The nanobody covers a largely helical surface on a putative site-specific integrase-resolvase from Paracoccaceae. One part of this surface is the end of a short helix and the turn that follows it. Another is the face of a later helix, where hydrophobic side chains lie among charged ones, and a proline-rich loop near the N terminus borders the site. All structures and binding effects described here are computed, and none is an experimental finding.

Target sequence: MNAPEYRPPPHDANADPLLSDWMDRQELAETLGISVETLRRWQAQGIGPPLAKLGRRVLYRREAVRQWMVTREMGWGESQ

Starting nanobody: EVQLVESGGGLVQAGGSLRLSCVASGIIVEDDILAWYRQPPGNERDWVATIFRGWIRYADSVKGRFTVSRDNAKNTLYLQMNSLEPEDTATYYCWDLVNAIWGQGTLVTVSS

Predicted structure:
């Protein structure tokens, strides 16, 4: 191992390259500083970030998460 | 195209302070979900803090000692680290969630 010892951030190392714009529930929860259970609760309540199901996997598109957070910040005035 | 460059690391005594910088290009710091991670030598990376506008969260291990902030005019993210402990020794990385891009990291060494 030579310098620099760059290591990529935690995300699914087995991720299909076609899914590079997506992250799983564990990666999203870690980055947002919340629990996986919080994301599951939000999904059940219909208030979480947009998601897709691929088989048994729950995936979140990176840009959709950012847009969702923008909407939540502006909440009731999303179109302002 | 997107690039994050960390700086400000160095050698510091326990109890000391450092401020890390992450200068961004190709994105607007205010408009992206940005995080600090750290990787202690020979260990797995740890999440440290995340900021997106008014959304600010910290790992329990740094809460009260570290403060994340940004300077939109300089397109720069900061991590103010106070009351440093030897366990804070790590390479610190800035990370952009939307683009899944890391910087090259800046080494912080805290000696007792």
């Amino acid at each position: 191992m030579n310098a620099p010892e760059y290591r990529p951030p935690p995300h699914d190392a087995n991720a299909d390259p076609l899914l590079s714009d997506w992250m799983d529930r564990q990666e999203l929860a870690e980055t947002l500083g919340i629990s996986v259970e919080t994301l599951r609760r939000w999904q059940a309540q219909g208030i979480g970030p947009p998601l897709a199901k691929l088989g048994r996997r729950v995936l979140y598109r990176r840009e959709a998460v950012r847009q969702w957070m923008v909407t939540r910040e502006m909440g009731w005035g999303e179109s302002q | 195209e997107v690039q994050l460059v960390e700086s400000g690391g160095g050698l510091v005594q326990a109890g000391g302070s450092l401020r890390l910088s992450c200068v961004a290009s190709g994105i607007i710091v205010e408009d992206d979900i940005l995080a600090w991670y750290r990787q202690p030598p020979g260990n797995e990376r740890d999440w440290v803090a995340t900021i997106f506008r008014g959304w600010i969260r910290y790992a329990d291990s740094v809460k009260g000692r570290f403060t994340v902030s940004r300077d939109n005019a300089k397109n720069t993210l900061y991590l103010q680290m106070n009351s440093l402990e030897p366990e804070d020794t790590a390479t610190y990385y800035c990370w952009d969630l939307v683009n899944a891009i890391w910087g090259q990291g800046t080494l912080v060494t805290v000696s007792s």

Numbering runs sequentially along each chain and follows no antibody scheme. In the starting model, binder Y37, W47, T50, W55 and R57 cover the target segment from E30 to I34. Binder I33, F52, R53, L97, V98 and A100 line the later helix, from target R62 to E73. Each mutant is made from the best design so far, the incumbent, and compared with it.

## Mutant 1: F52Y+R53A

The CDR2 pair F52Y+R53A is strongly disfavored by the calculation. In the incumbent, F52 rests against target R66, M69 and V70, while R53 forms a salt bridge with target E73. The mutant cannot be placed reliably on the target. Adding a hydroxyl at a mostly nonpolar contact could be costly, as could deleting a charge pair, but this mutant cannot separate the two.

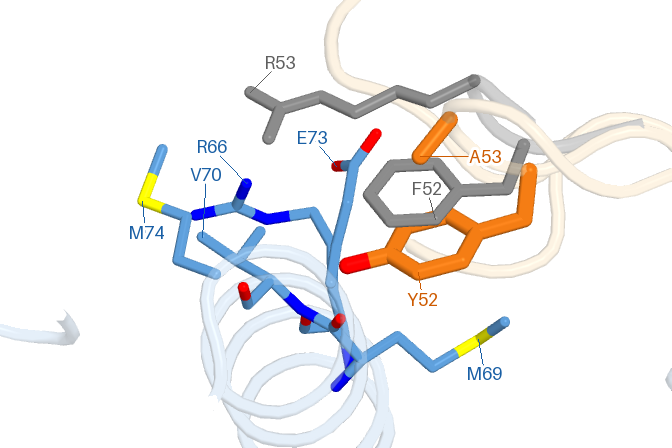
F52Y+R53A laid onto the incumbent's pose, with old side chains in gray, new ones in orange and target R66, M69, V70, E73 and M74 in blue. Here and below, any dashes link polar atoms that lie close in one sampled model; only those that persist from model to model count as bonds in the text.

## Mutant 2: I28T+D31Q

With I28T+D31Q in CDR1, the modelled interface improves, and both mutations are carried forward. Binder position 28 makes no persistent contact as either residue, and position 31 only grazes target R66 before and after. The contacts therefore do not explain the gain, and neither mutation can claim it alone.

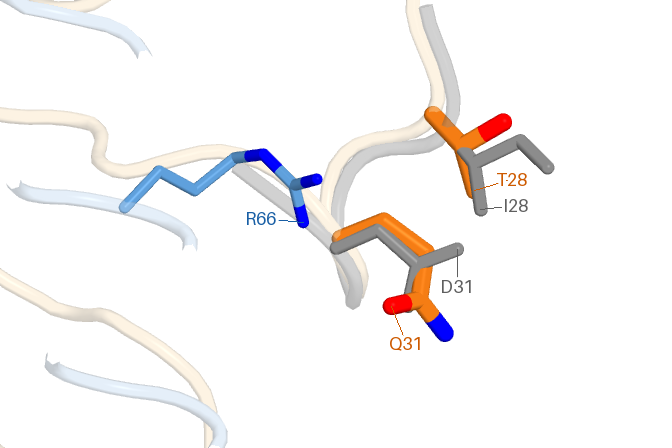
I28T+D31Q, shown with target R66.

## Mutant 3: F52I

F52I is predicted to diminish binding sharply. In the new incumbent, the phenyl ring lies against target R66, M69, V70 and also W76, whereas isoleucine yields no dependable binding mode. Hydrophobicity alone seems insufficient here: a shorter, β-branched side chain probably cannot cover the helix face as a flat ring does.

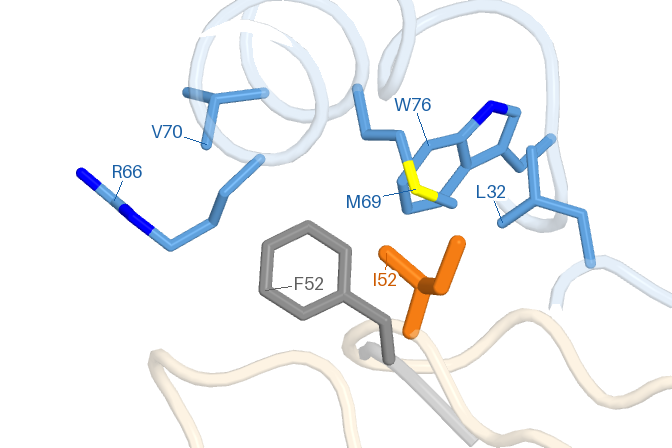
F52I superimposed on the incumbent's pose, with target L32, R66, M69, V70 and W76.

## Mutant 4: R53A

Taken alone, R53A underperforms badly in silico. The arginine lies against target E73 and W76 and pairs its charge with the glutamate. Alanine offers neither the reach nor the charge, and the model no longer settles on a pose. This suggests that R53 is an anchor, and its loss could have been enough to sink the first mutant whatever the tyrosine did.

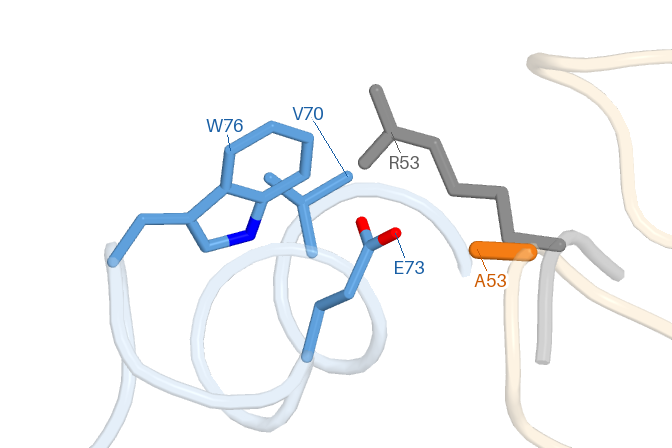
R53A beside target V70, E73 and W76.

## Mutant 5: F52W

For F52W, the predicted effect is strongly negative. Tryptophan keeps an aromatic ring available for target R66, M69, V70 and W76, yet no convincing complex emerges. The indole may be too bulky for the space. Read alongside isoleucine, this points to a site that selects for the size and shape of phenylalanine.

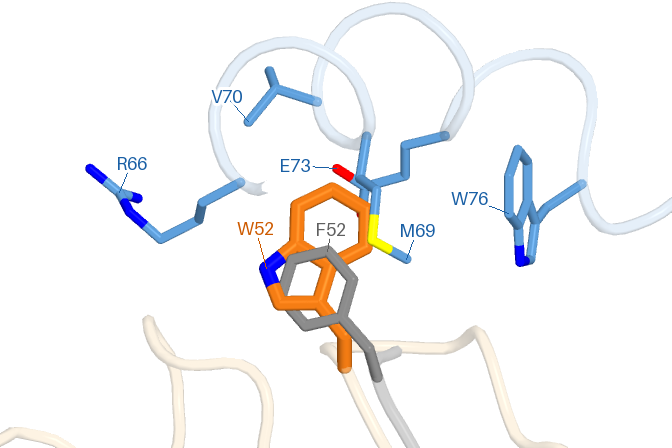
F52W among target R66, M69, V70, E73 and W76.

## Mutant 6: G54S+L97N

G54S+L97N is favored by the calculation and becomes the incumbent. In CDR2, glycine merely brushes target W76, while serine makes a hydrogen bond to target E73, the partner of binder R53. In CDR3, asparagine keeps leucine's contacts with target M23 and T31 but gives up both the packing and the backbone hydrogen bond to target R62. Binder Y37 also moves its hydrogen bond from target T31 to E30. The added bond to E73 is a plausible source of the gain, although the rearrangement around N97 could matter as much.

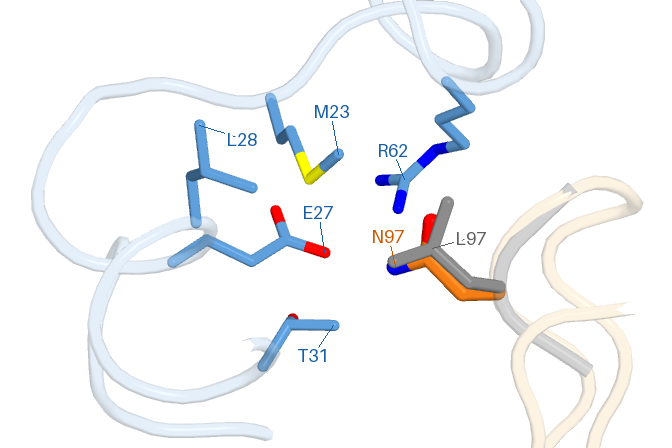
L97N with target M23, E27, L28, T31 and R62.

## Mutant 7: T50P+S54G

With T50P+S54G, the modelled interface deteriorates severely. Binder T50 sits against target T31 and hydrogen-bonds to its backbone, while S54 bonds to target E73. Both hydroxyls disappear, and the mutant has no well-defined placement. Proline may also distort the strand leading into CDR2. Since earlier designs dock with glycine at 54, proline is the likelier cause.

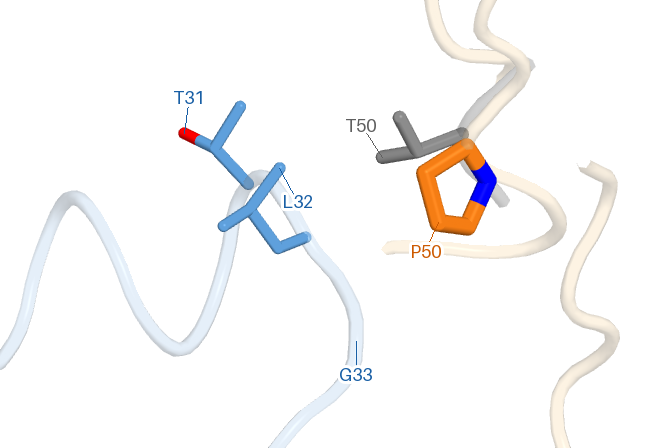
T50P next to target T31, L32 and G33.

## Mutant 8: N97M+A100T

The predicted effect of N97M+A100T in CDR3 is about neutral, so the incumbent stays. Methionine retains the contacts with target M23 and T31, extends to R62 and V65, and restores the backbone hydrogen bond to R62. Threonine at 100 leans on target R62 as alanine does. Elsewhere, binder W95 gains contact with target T31, and binder Y37 stops packing against target E30. The broader footprint at 97 brings no net benefit in this pairing.

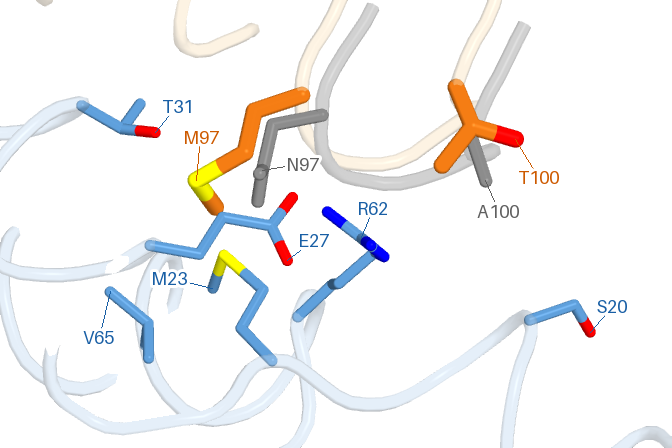
N97M+A100T with target S20, M23, E27, T31, R62 and V65.

## Mutant 9: N97L+V98T

N97L+V98T underperforms the incumbent in silico. Leucine still touches target M23 and T31 and recovers the backbone hydrogen bond to target R62, and binder Y37 regains its bond to target T31. Threonine, like valine, rests on target R66, so the contacts show no obvious loss. The cost may come from placing a hydroxyl where a methyl group sat, from giving up asparagine at 97, or from both.

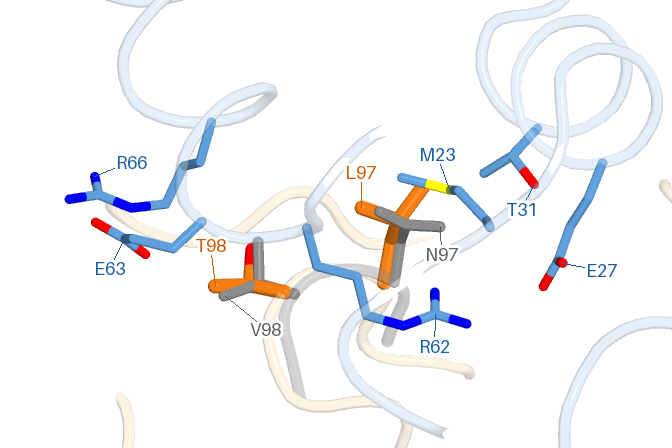
N97L+V98T with target M23, E27, T31, R62, E63 and R66.

## Mutant 10: A100T

On its own, A100T is predicted to boost binding, and it joins the incumbent. Alanine touches only target R62. Threonine keeps that contact and also reaches target H11 in the N-terminal loop, packing against it and forming a hydrogen bond. Binder N97 meanwhile shifts from target T31 to R62. A small side chain bearing both a methyl and a hydroxyl seems well suited to bridging helix and loop. The H11 bond is absent when A100T accompanies N97M, which suggests that methionine offsets the benefit.

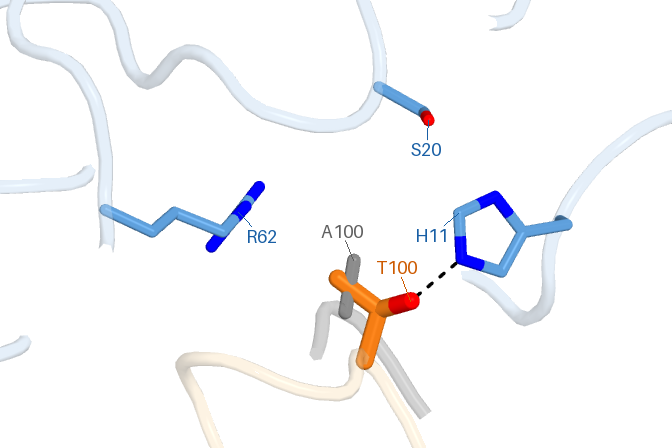
A100T with target H11, S20 and R62.

## Mutant 11: I33M+N97L

I33M+N97L is heavily disfavored by the calculation. In the incumbent, I33 of CDR1 shares target R66 and M69 with binder F52, and N97 touches target R62. The mutant finds no trustworthy orientation. Leucine at 97 is compatible with docking in earlier designs, so suspicion falls on the longer, more flexible methionine at 33, though it is not isolated here.

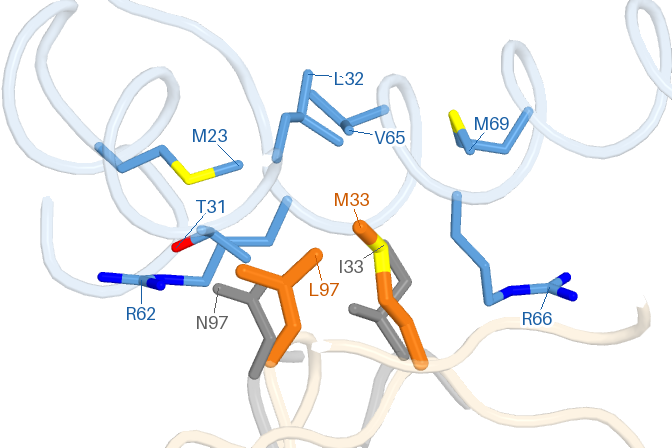
I33M+N97L with target M23, T31, L32, R62, V65, R66 and M69.

## Mutant 12: F52L+N97F

F52L+N97F has a large negative predicted effect. Leucine at 52 keeps target M69 and V70 but loses R66. Phenylalanine at 97 spreads across target M23, L28, T31, R62 and V65 and makes the backbone hydrogen bond to R62, while binder Y37 loses its bond to target E30. Removing the ring at 52 would fit the earlier losses there, but a bulky residue at 97 may also disturb its neighbors.

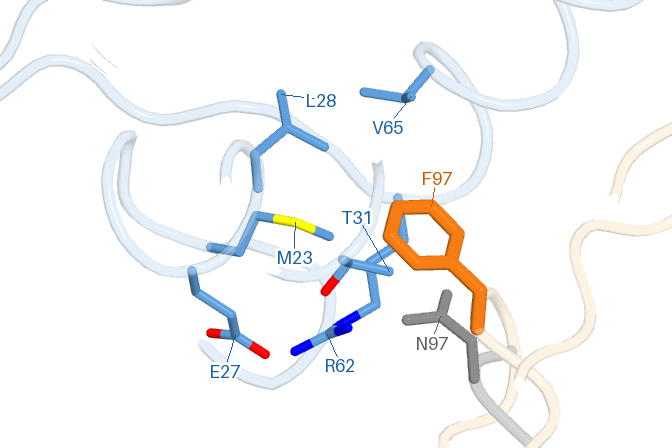
N97F among target M23, E27, L28, T31, R62 and V65.

## Mutant 13: S54K+N99F

S54K+N99F underperforms by a wide margin in silico. In this incumbent, S54 has only a glancing contact with target E73. Lysine might be expected to pair with that glutamate, but it makes no lasting contact, and neither residue at CDR3 position 99 engages the target. Binder R53 now lies close to target R66. Repulsion between these arginines may contribute, though it is unclear which mutation brings them together.

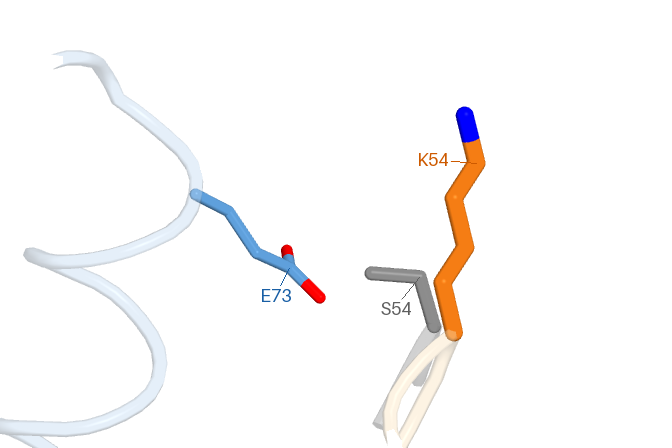
S54K, shown with target E73.

## Mutant 14: T50N

T50N is predicted to diminish binding greatly. Threonine both packs against target T31 and bonds to its backbone, and with asparagine the binding mode becomes uncertain. Asparagine can also form hydrogen bonds, so polarity is apparently not enough. Like the proline mutant, this fits a need for threonine's short, branched geometry at the end of the target helix.

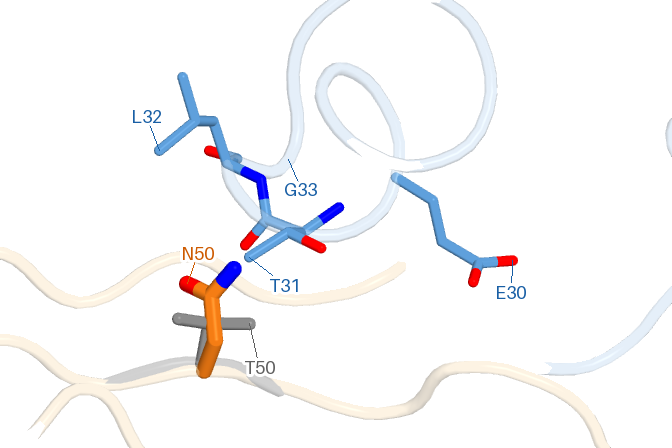
T50N overlaid on the incumbent's pose, with target E30, T31, L32 and G33.

## Mutant 15: R57Q+W95L

Under R57Q+W95L, the modelled interface deteriorates markedly. In CDR2, glutamine preserves arginine's contacts with target L32 and G33. In CDR3, leucine loses tryptophan's faint contact with target R62, and binder N97 also comes away from R62. These changes look small for so large an effect. Tryptophan may support the CDR3 conformation, or arginine's charge may suit this acidic stretch of the target, but neither idea is tested separately.

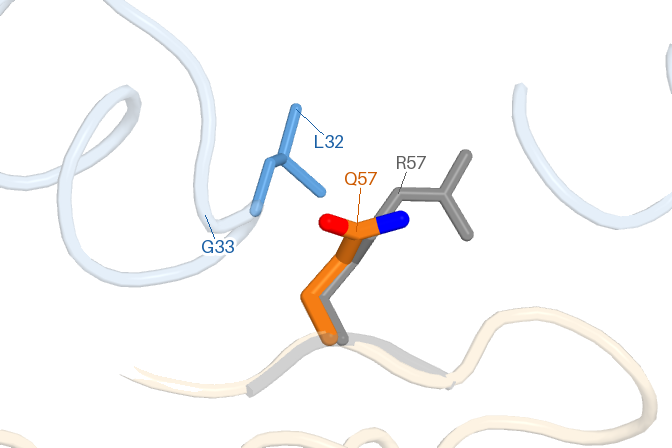
R57Q beside target L32 and G33.

## Mutant 16: I33T

I33T is strongly disfavored by the calculation. Isoleucine fits against target R66 and M69, whereas the threonine mutant cannot be docked with any confidence. Threonine keeps the β-branch but is smaller and more polar. Together with the methionine mutant, this suggests that the position needs both nonpolar bulk and a compact shape.

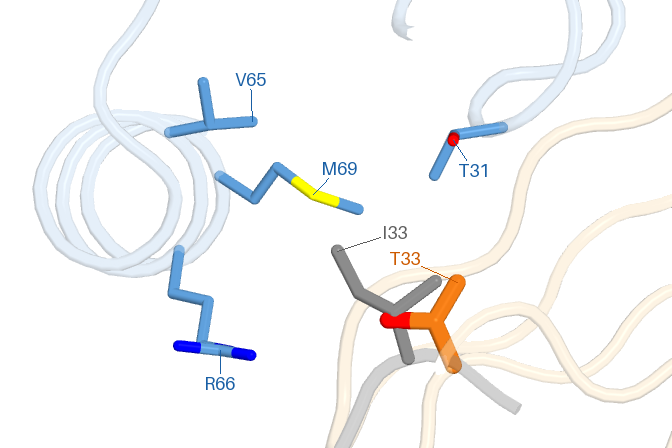
I33T with target T31, V65, R66 and M69.

## The resulting design

The best design overall is mutant 10, which carries I28T+D31Q+G54S+L97N+A100T. It far outperforms the starting nanobody in silico, although its interface is predicted with only moderate confidence.

Final sequence: EVQLVESGGGLVQAGGSLRLSCVASGITVEQDILAWYRQPPGNERDWVATIFRSWIRYADSVKGRFTVSRDNAKNTLYLQMNSLEPEDTATYYCWDNVNTIWGQGTLVTVSS

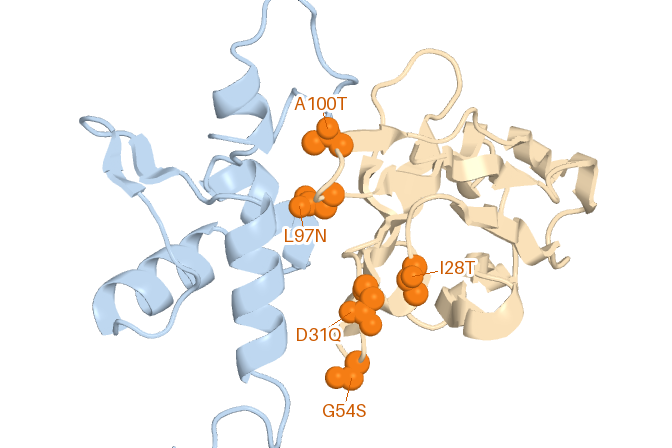
The whole final complex, with the target in pale blue, the binder in pale orange and the side chains of I28T+D31Q+G54S+L97N+A100T as orange spheres.

## What this target wants

The predictions favor a closely fitted hydrophobic center on target R66, M69 and V70, supplied by isoleucine at binder position 33 and phenylalanine at 52, with arginine at 53 pairing with target E73. At the end of the short helix, they favor threonine at binder position 50, bonded to the backbone of target T31. Binder Y37, W47 and W55 cover the same region, but no mutant tests them.

At the rim, the calculation leans toward small, neutral polar residues. Threonine at binder position 100, reaching target H11, is the only gain traced to a single mutation. Binder T28 with Q31, and S54 with N97, are favored as pairs. Binder R57, W95, V98 and N99 are best retained, on the weaker evidence of double mutants.

The predictions argue against resizing the hydrophobic center, making it polar, removing the salt bridge or replacing T50. They also give no reason to enlarge binder position 97, where hydrophobic side chains can touch more of the target, yet no mutant that introduces one outperforms its incumbent.